Engineer: The target is a carrier domain-containing protein from *Adineta steineri*, and the binder is an 81-residue minibinder. These are the two starting sequences.

Target: MEDLIHSYPILKTRLEHLIDQTRLNSNANSGISTNGNEITIPSISTYISTLLATSNLDVNEALTVQGLDSLLAVELSAGLKKQFGLVISQLALLGGLSVKQIVESVSI

Starting binder: SNPNLKVVKYDLKGLPEEIITDNLEAQKIKLEKLKEDLKSGKGDKKDIREMIDILKDDVEMIKAQIDHPLIDEIMDIIASI

Modelled complex:
Amino acid sequence: MEDLIHSYPILKTRLEHLIDQTRLNSNANSGISTNGNEITIPSISTYISTLLATSNLDVNEALTVQGLDSLLAVELSAGLKKQFGLVISQLALLGGLSVKQIVESVSI
Amino acid sequence: SNPNLKVVKYDLKGLPEEIITDNLEAQKIKLEKLKEDLKSGKGDKKDIREMIDILKDDVEMIKAQIDHPLIDEIMDIIASI
């Protein structure tokens, strides 16, 4: 029984990937927030994922299907302006916009 | 302030009344909380005023497309601060 880790090298590798993916999501939130705050799918997705407390945000799906409500929309709209200079009405967010649609709306 | 603000345009007039009302009620609740925090000295006064300014700008974008009695109530709350 002591050799469970040695007998299941695939399990060990998958556990390490899960831990690393969790750290990358956490580190991305910590490490990305400072450098110019560019409006990109990864940066906006990371910010919104943190606000919605989810690690499974689909950038093609409406935010309202993924946990955005009126109270969170107040915070999200303000946060997007403060962090990214992105001006978007709370009502637009509640109207069914996805991360991809938001980023494409401001394509330079 | 960022001189290169990026504005997302959206037609708000087609939105369901329930979504509009729920959002404006949430904004009113937030502004009343911020007003109380200023009165009580709770929190950072500069951060609170920055948040109020952000919310005012959002409500003004909504007001440009939608008539709603809660908008007038919200603007009165902001003016009272």

How does the starting design sit?

Analyst: Its N-terminal loop runs along the target's 85–97 stretch. The backbones of K6 and V8 hydrogen-bond with target G85 and V87, and the Y10 side chain hydrogen-bonds to the backbone of target G95. Two helices cover the rest. On helix 1, N23 and Q27 hydrogen-bond to target Q90, and K30 forms a salt bridge with target E75. On helix 2, E50 and D57 pair with target K82 and K81, D58 hydrogen-bonds to target S77, S89 and Q90, and M51, I54, M61 and I62 supply greasy contacts. Structures and binding effects alike are model predictions, so experiments could show something different.

Engineer: Start in the loop with K6->M, which swaps a charged chain for a greasy one of similar length. What happens?

Analyst: The substitution is predicted to weaken binding, so the starting design remains the incumbent. K6 touches target I39 and V106; M6 keeps V106 but loses I39. The backbone bonds to G85 and V87 survive, as they don't depend on the side chain. Nearby, Y10 loses its hydrogen bond and packing at target G95, which may be the real cost.

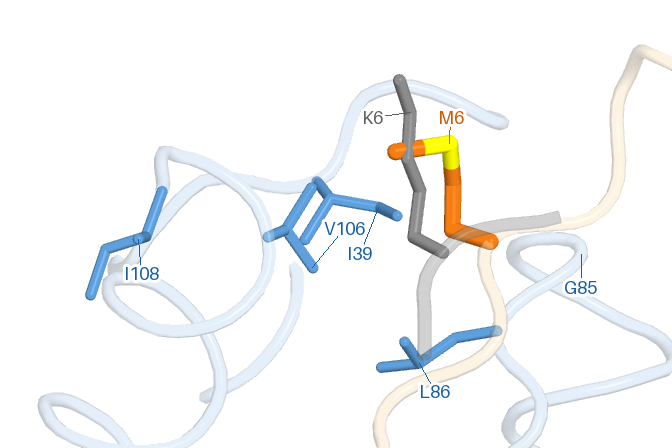
Close-up of K6->M, with the old side chain in gray, the new one in orange and target residues I39, G85, L86, V106 and I108 in blue. The close-ups each come from a single predicted structure, whose polar contacts are dashed; the discussion ignores those that don't recur across predictions.

Engineer: Next is a pair, Y10->F/N23->Y. The first removes a hydroxyl in the loop; the second puts an aromatic ring on helix 1.

Analyst: Computed binding goes down, and the incumbent stays. F10 still packs on target A92 and L97 but has no hydroxyl to bond with the G95 backbone. Y23 keeps the bond to target Q90 and adds packing there. The whole pose shifts, though, and I20, A26 and Q27 each lose a contact. The lost hydroxyl is a plausible cause, but the two changes can't be separated.

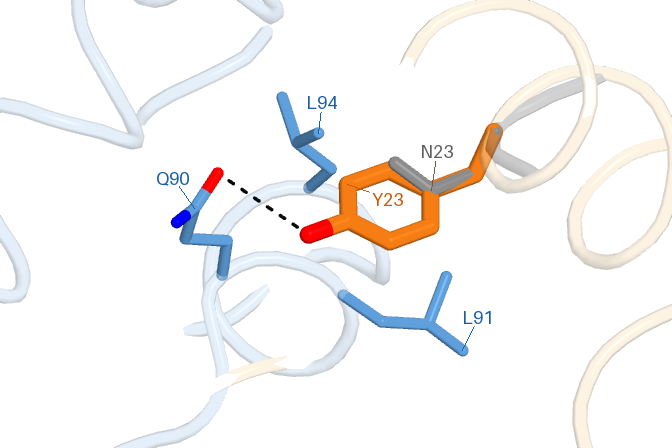
Close-up of N23->Y, with the old binder laid onto the new pose and target residues Q90, L91 and L94 drawn.

Engineer: V8->I adds one carbon to a loop residue that lies against target I88 and S105. Does the extra bulk matter?

Analyst: It is disfavored by the calculation; the incumbent is unchanged. I8 keeps its backbone bond to target V87 but trades I88 for L86 and V106. Y10 then swaps its bond at G95 for one to target S105. Perhaps the added size disturbs the neighboring tyrosine.

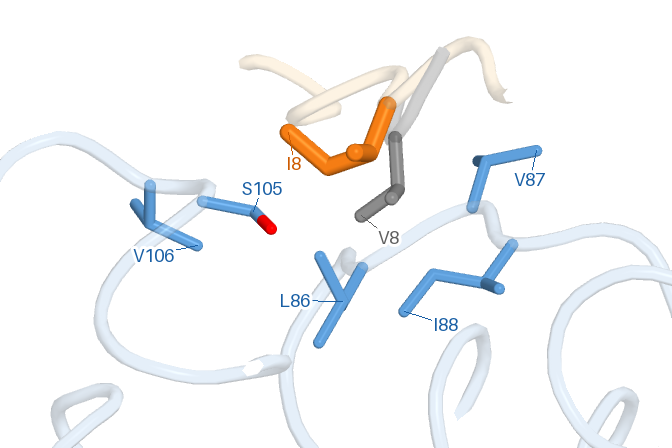
Close-up of V8->I, with the old binder laid onto the new pose and target residues L86, V87, I88, S105 and V106 drawn.

Engineer: Now one change on each helix: I20->M/M51->S. I20 sits on target L91, and M51 on target A78.

Analyst: The predicted effect is strongly negative, and the design is dropped. Neither new side chain holds a steady contact with the target, and the pose shifts. I54 also loses A78, while Y10 loses its packing on G95. A small polar serine can't replace methionine's greasy surface, but M20 loses its contact too, so the blame can't be divided.

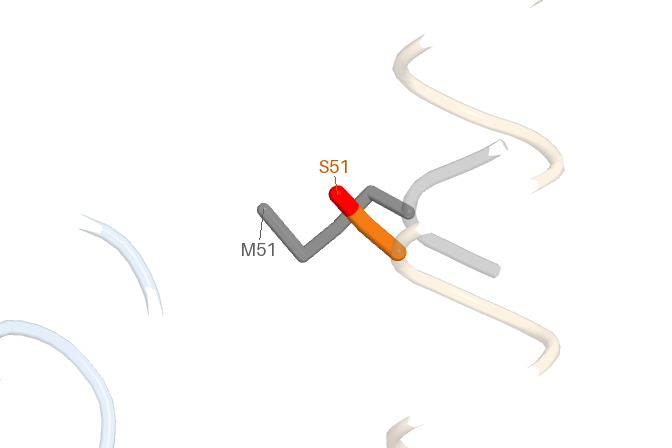
Close-up of M51->S, with the old binder laid onto the new pose and no target residue close enough to be drawn.

Engineer: L15->V trims a greasy loop residue that packs on target L91. How does the smaller version fare?

Analyst: Predicted affinity increases, and V15 is carried forward in a new incumbent. The contacts don't readily explain it: V15 only grazes target L91 and G95, which is less contact than L15 had. The one gain is elsewhere, where L5 now touches target K81.

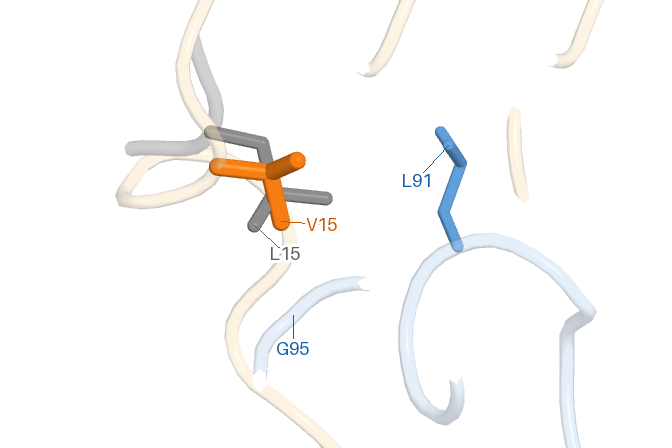
Close-up of L15->V, with target residues L91 and G95 drawn.

Engineer: On helix 1, A26 lies against target S70 and L71. What does A26->V do?

Analyst: It is favored by the calculation, so the incumbent now carries V26 as well as V15. V26 still packs on target S70, though its contact with L71 is no longer listed. N23 gains a hydrogen bond to S70, while I54 lets go of target K81. The larger greasy side chain may simply cover this patch better than alanine.

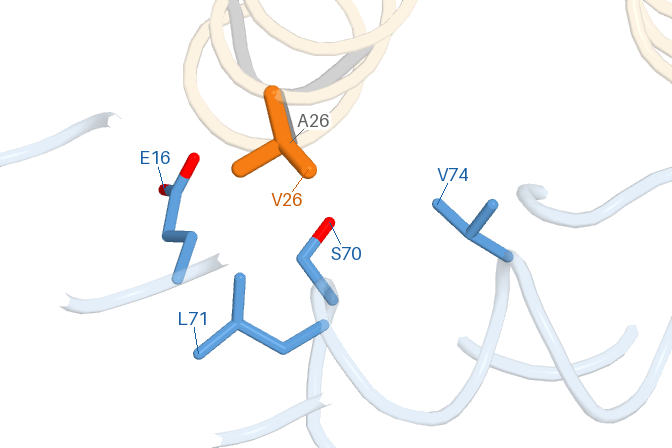
Close-up of A26->V, with the old binder laid onto the new pose and target residues E16, S70, L71 and V74 drawn.

Engineer: The same position changes again in V26->T/E50->R. Threonine has valine's shape with a hydroxyl added, and E50 is the helix 2 acid paired with target K82.

Analyst: Computed binding falls, and V26 and E50 both stay. T26 packs on target S70 and L71, so contact there isn't lost. R50, however, places a positive charge near the positive K82 where there was a salt bridge. That repulsion is the likelier problem, though the pair doesn't prove it.

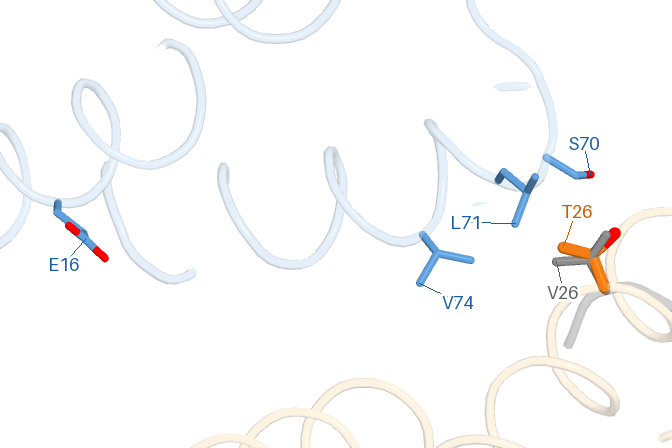
Close-up of V26->T, with target residues E16, S70, L71 and V74 drawn.

Engineer: L5->E/Q27->N is another pair. L5 is a greasy loop residue touching target K81, G85 and V87; Q27 bonds to target Q90 from helix 1.

Analyst: The pair is predicted to strengthen binding, and both substitutions join the incumbent. E5 forms a salt bridge with target K81 and still packs on G85 and V87. N27 keeps the hydrogen bond to Q90 but not the packing. Opposite charges meeting at K81 offer a sensible reason, yet the share owed to each change is unknown.

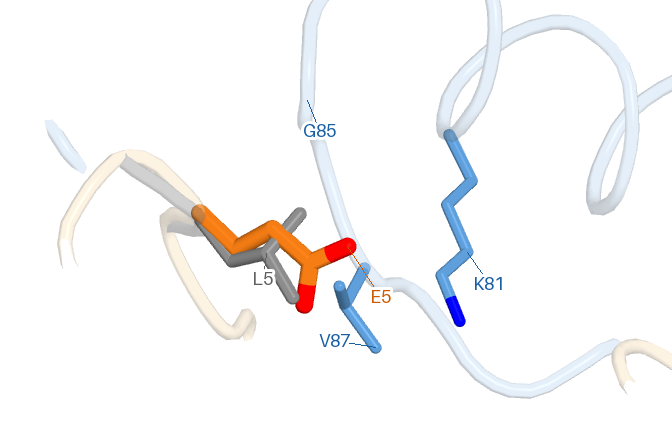
Close-up of L5->E, with target residues K81, G85 and V87 drawn.

Engineer: What about I19->T/D22->E, both on helix 1? I19 packs on target L94, and D22 sits at the edge near target S70.

Analyst: Predicted affinity barely moves, so the incumbent is kept. T19 still packs on L94, and the longer E22 reaches S70 more fully. Against that, N23 loses its bond to S70. Small gains and losses may cancel.

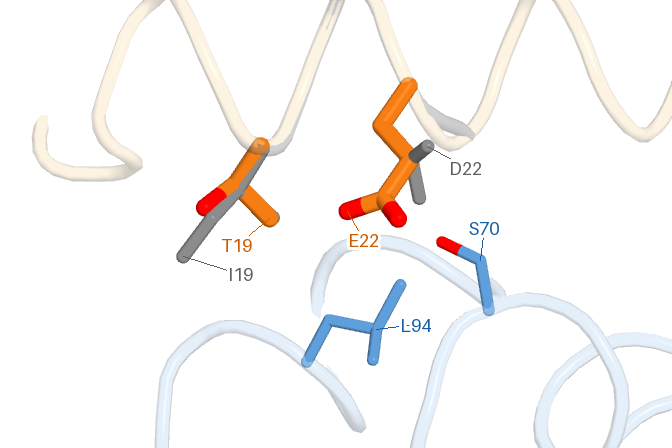
Close-up of I19->T/D22->E, with the old binder laid onto the new pose and target residues S70 and L94 drawn.

Engineer: L12->V shortens a loop residue that packs on target S89, L91 and A92. Is the outcome like that of L15->V?

Analyst: No, this time the calculation sees no real difference, and L12 stays. V12 keeps only L91, and D58 loses side-chain hydrogen bonds to target S89 and Q90. Those losses would suggest a penalty, so the contacts don't account for the neutral result.

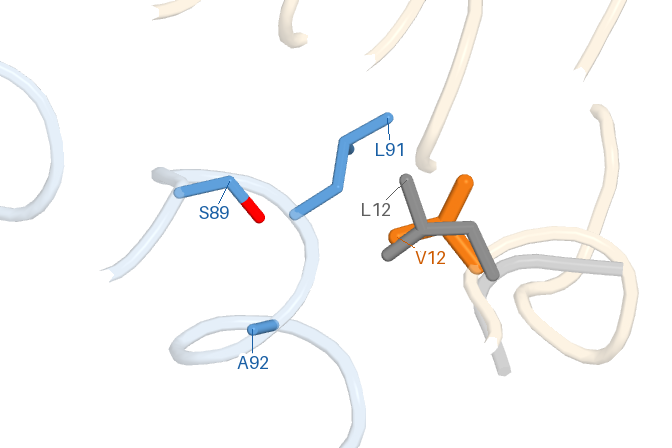
Close-up of L12->V, with target residues S89, L91 and A92 drawn.

Engineer: K30->L replaces the helix 1 lysine that pairs with target E75 by a greasy residue.

Analyst: The predicted effect is negative, and K30 remains in the incumbent. L30 finds greasy company in target Y8, L11 and V74, but the salt bridge to E75 is gone. The new packing apparently doesn't repay the lost charge pair.

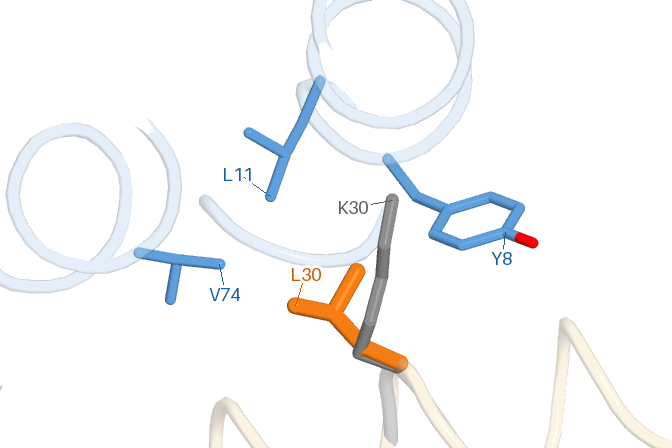
Close-up of K30->L, with the old binder laid onto the new pose and target residues Y8, L11 and V74 drawn.

Engineer: Near the start of the chain, N4 only brushes target G85. Does N4->H change anything?

Analyst: Computed binding holds steady, and the incumbent is retained. H4 brushes G85 just as lightly, so a side chain with so little contact probably has little influence.

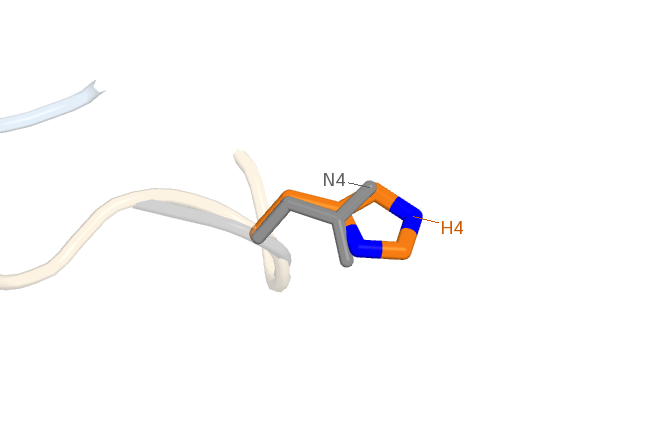
Close-up of N4->H, with the old binder laid onto the new pose and no target residue close enough to be drawn.

Engineer: N23 now bonds to both S70 and Q90 of the target, and packs on L91 and L94. What does N23->H do by itself?

Analyst: It is predicted to weaken binding severely, so N23 stays. H23 packs on target Q90, L91 and L94 but makes neither hydrogen bond. V26 also loses its contacts with S70 and L71. Losing the polar partners fits the drop better than any lack of packing does.

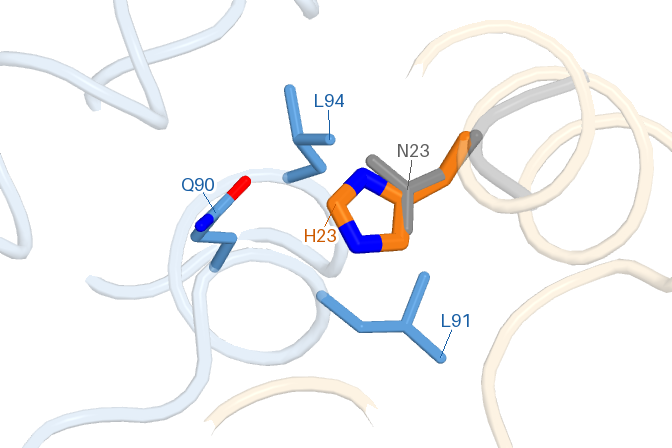
Close-up of N23->H, with the old binder laid onto the new pose and target residues Q90, L91 and L94 drawn.

Engineer: Y10->F returns with a different partner: Y10->F/V26->S.

Analyst: This design is disfavored too, and the incumbent holds. F10 packs on the same target residues, A92, G95 and L97, but lacks the bond to the G95 backbone. S26 only skims S70 and L71, and K30 loses its salt bridge with E75. A lost hydroxyl and a shrunken greasy contact could both contribute.

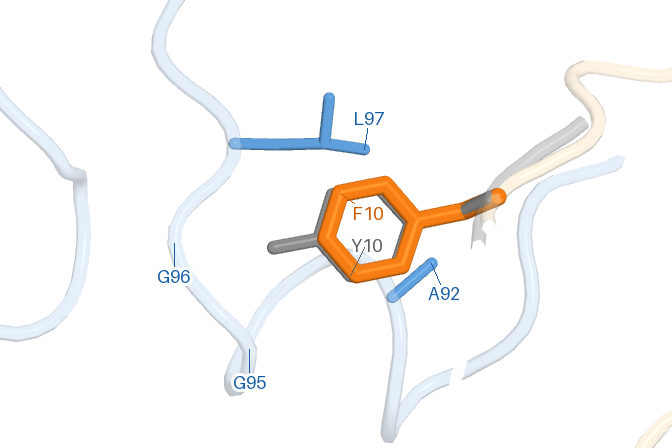
Close-up of Y10->F, with the old binder laid onto the new pose and target residues A92, G95, G96 and L97 drawn.

Engineer: D22->G/M61->E combines the helix 1 edge with a helix 2 methionine that packs on target V87 and S89.

Analyst: Computed binding drops, and neither substitution is kept. G22 grazes S70 much as D22 did. E61 loses V87 and barely meets S89, and D58 loses a hydrogen bond to Q90. A charged side chain is a poor match for greasy V87, which makes M61->E the likelier culprit, though not a proven one.

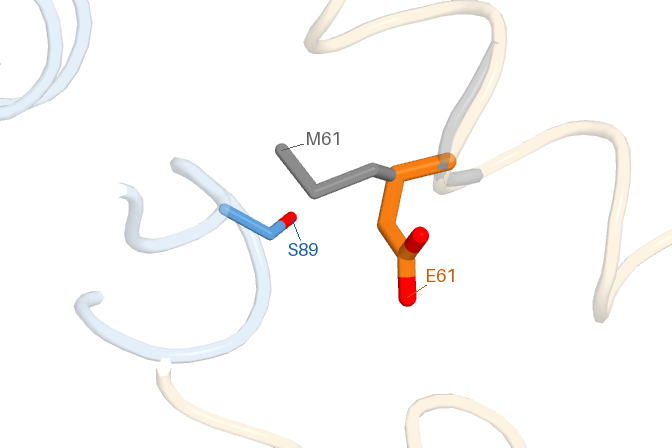
Close-up of M61->E, with the old binder laid onto the new pose and target residue S89 drawn.

Engineer: And K6->S, at the loop position where methionine was tried?

Analyst: The prediction is essentially unchanged, so K6 stays. S6 loses target I39, as M6 did, but keeps V106 and the backbone bonds to G85 and V87. Here Y10 keeps its contacts at G95, which may be why serine is tolerated.

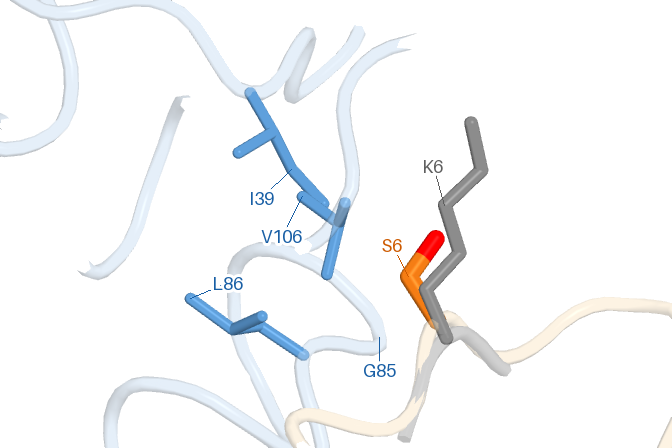
Close-up of K6->S, with target residues I39, G85, L86 and V106 drawn.

Engineer: So which design stands at the end?

Analyst: The incumbent carrying L5->E, L15->V, A26->V and Q27->N is the overall best, with predicted binding far stronger than the start's.

Final binder: SNPNEKVVKYDLKGVPEEIITDNLEVNKIKLEKLKEDLKSGKGDKKDIREMIDILKDDVEMIKAQIDHPLIDEIMDIIASI

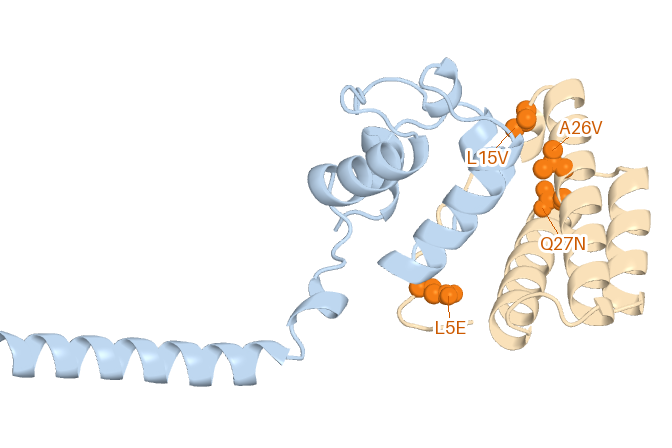
The whole final complex, with the target in pale blue, the binder in pale orange and the side chains that differ from the start as orange spheres.

Engineer: What does this target want from a binder?

Analyst: The predictions favor a loop that pairs its backbone with target G85 and V87, with a tyrosine at 10 bonding to the G95 backbone. Both designs with Y10->F do worse, though each has a second change. At 8, valine is preferred to isoleucine. Position 6 tolerates serine but not methionine, and 4 and 12 look forgiving.

On helix 1, asparagine at 23 is the clearest need: histidine alone is heavily penalized, and tyrosine does poorly in a pair. Position 30 wants a positive charge facing target E75. Valine at 26 is preferred to alanine, while threonine and serine appear only in weaker pairs.

Target K81 and K82 call for acids. E5 and E50 fit that pattern, though each was tested only alongside another change. On helix 2, greasy side chains at 51 and 61 seem worth keeping, with the same caution. D57 and D58 make polar contacts in the model but were never varied.

What to avoid, then, is positive charge beside those lysines, acid against V87, and greasy gains bought by giving up a hydrogen bond or salt bridge. Contact alone isn't a reliable guide, as L15->V shows: it touches less and is still predicted to bind better.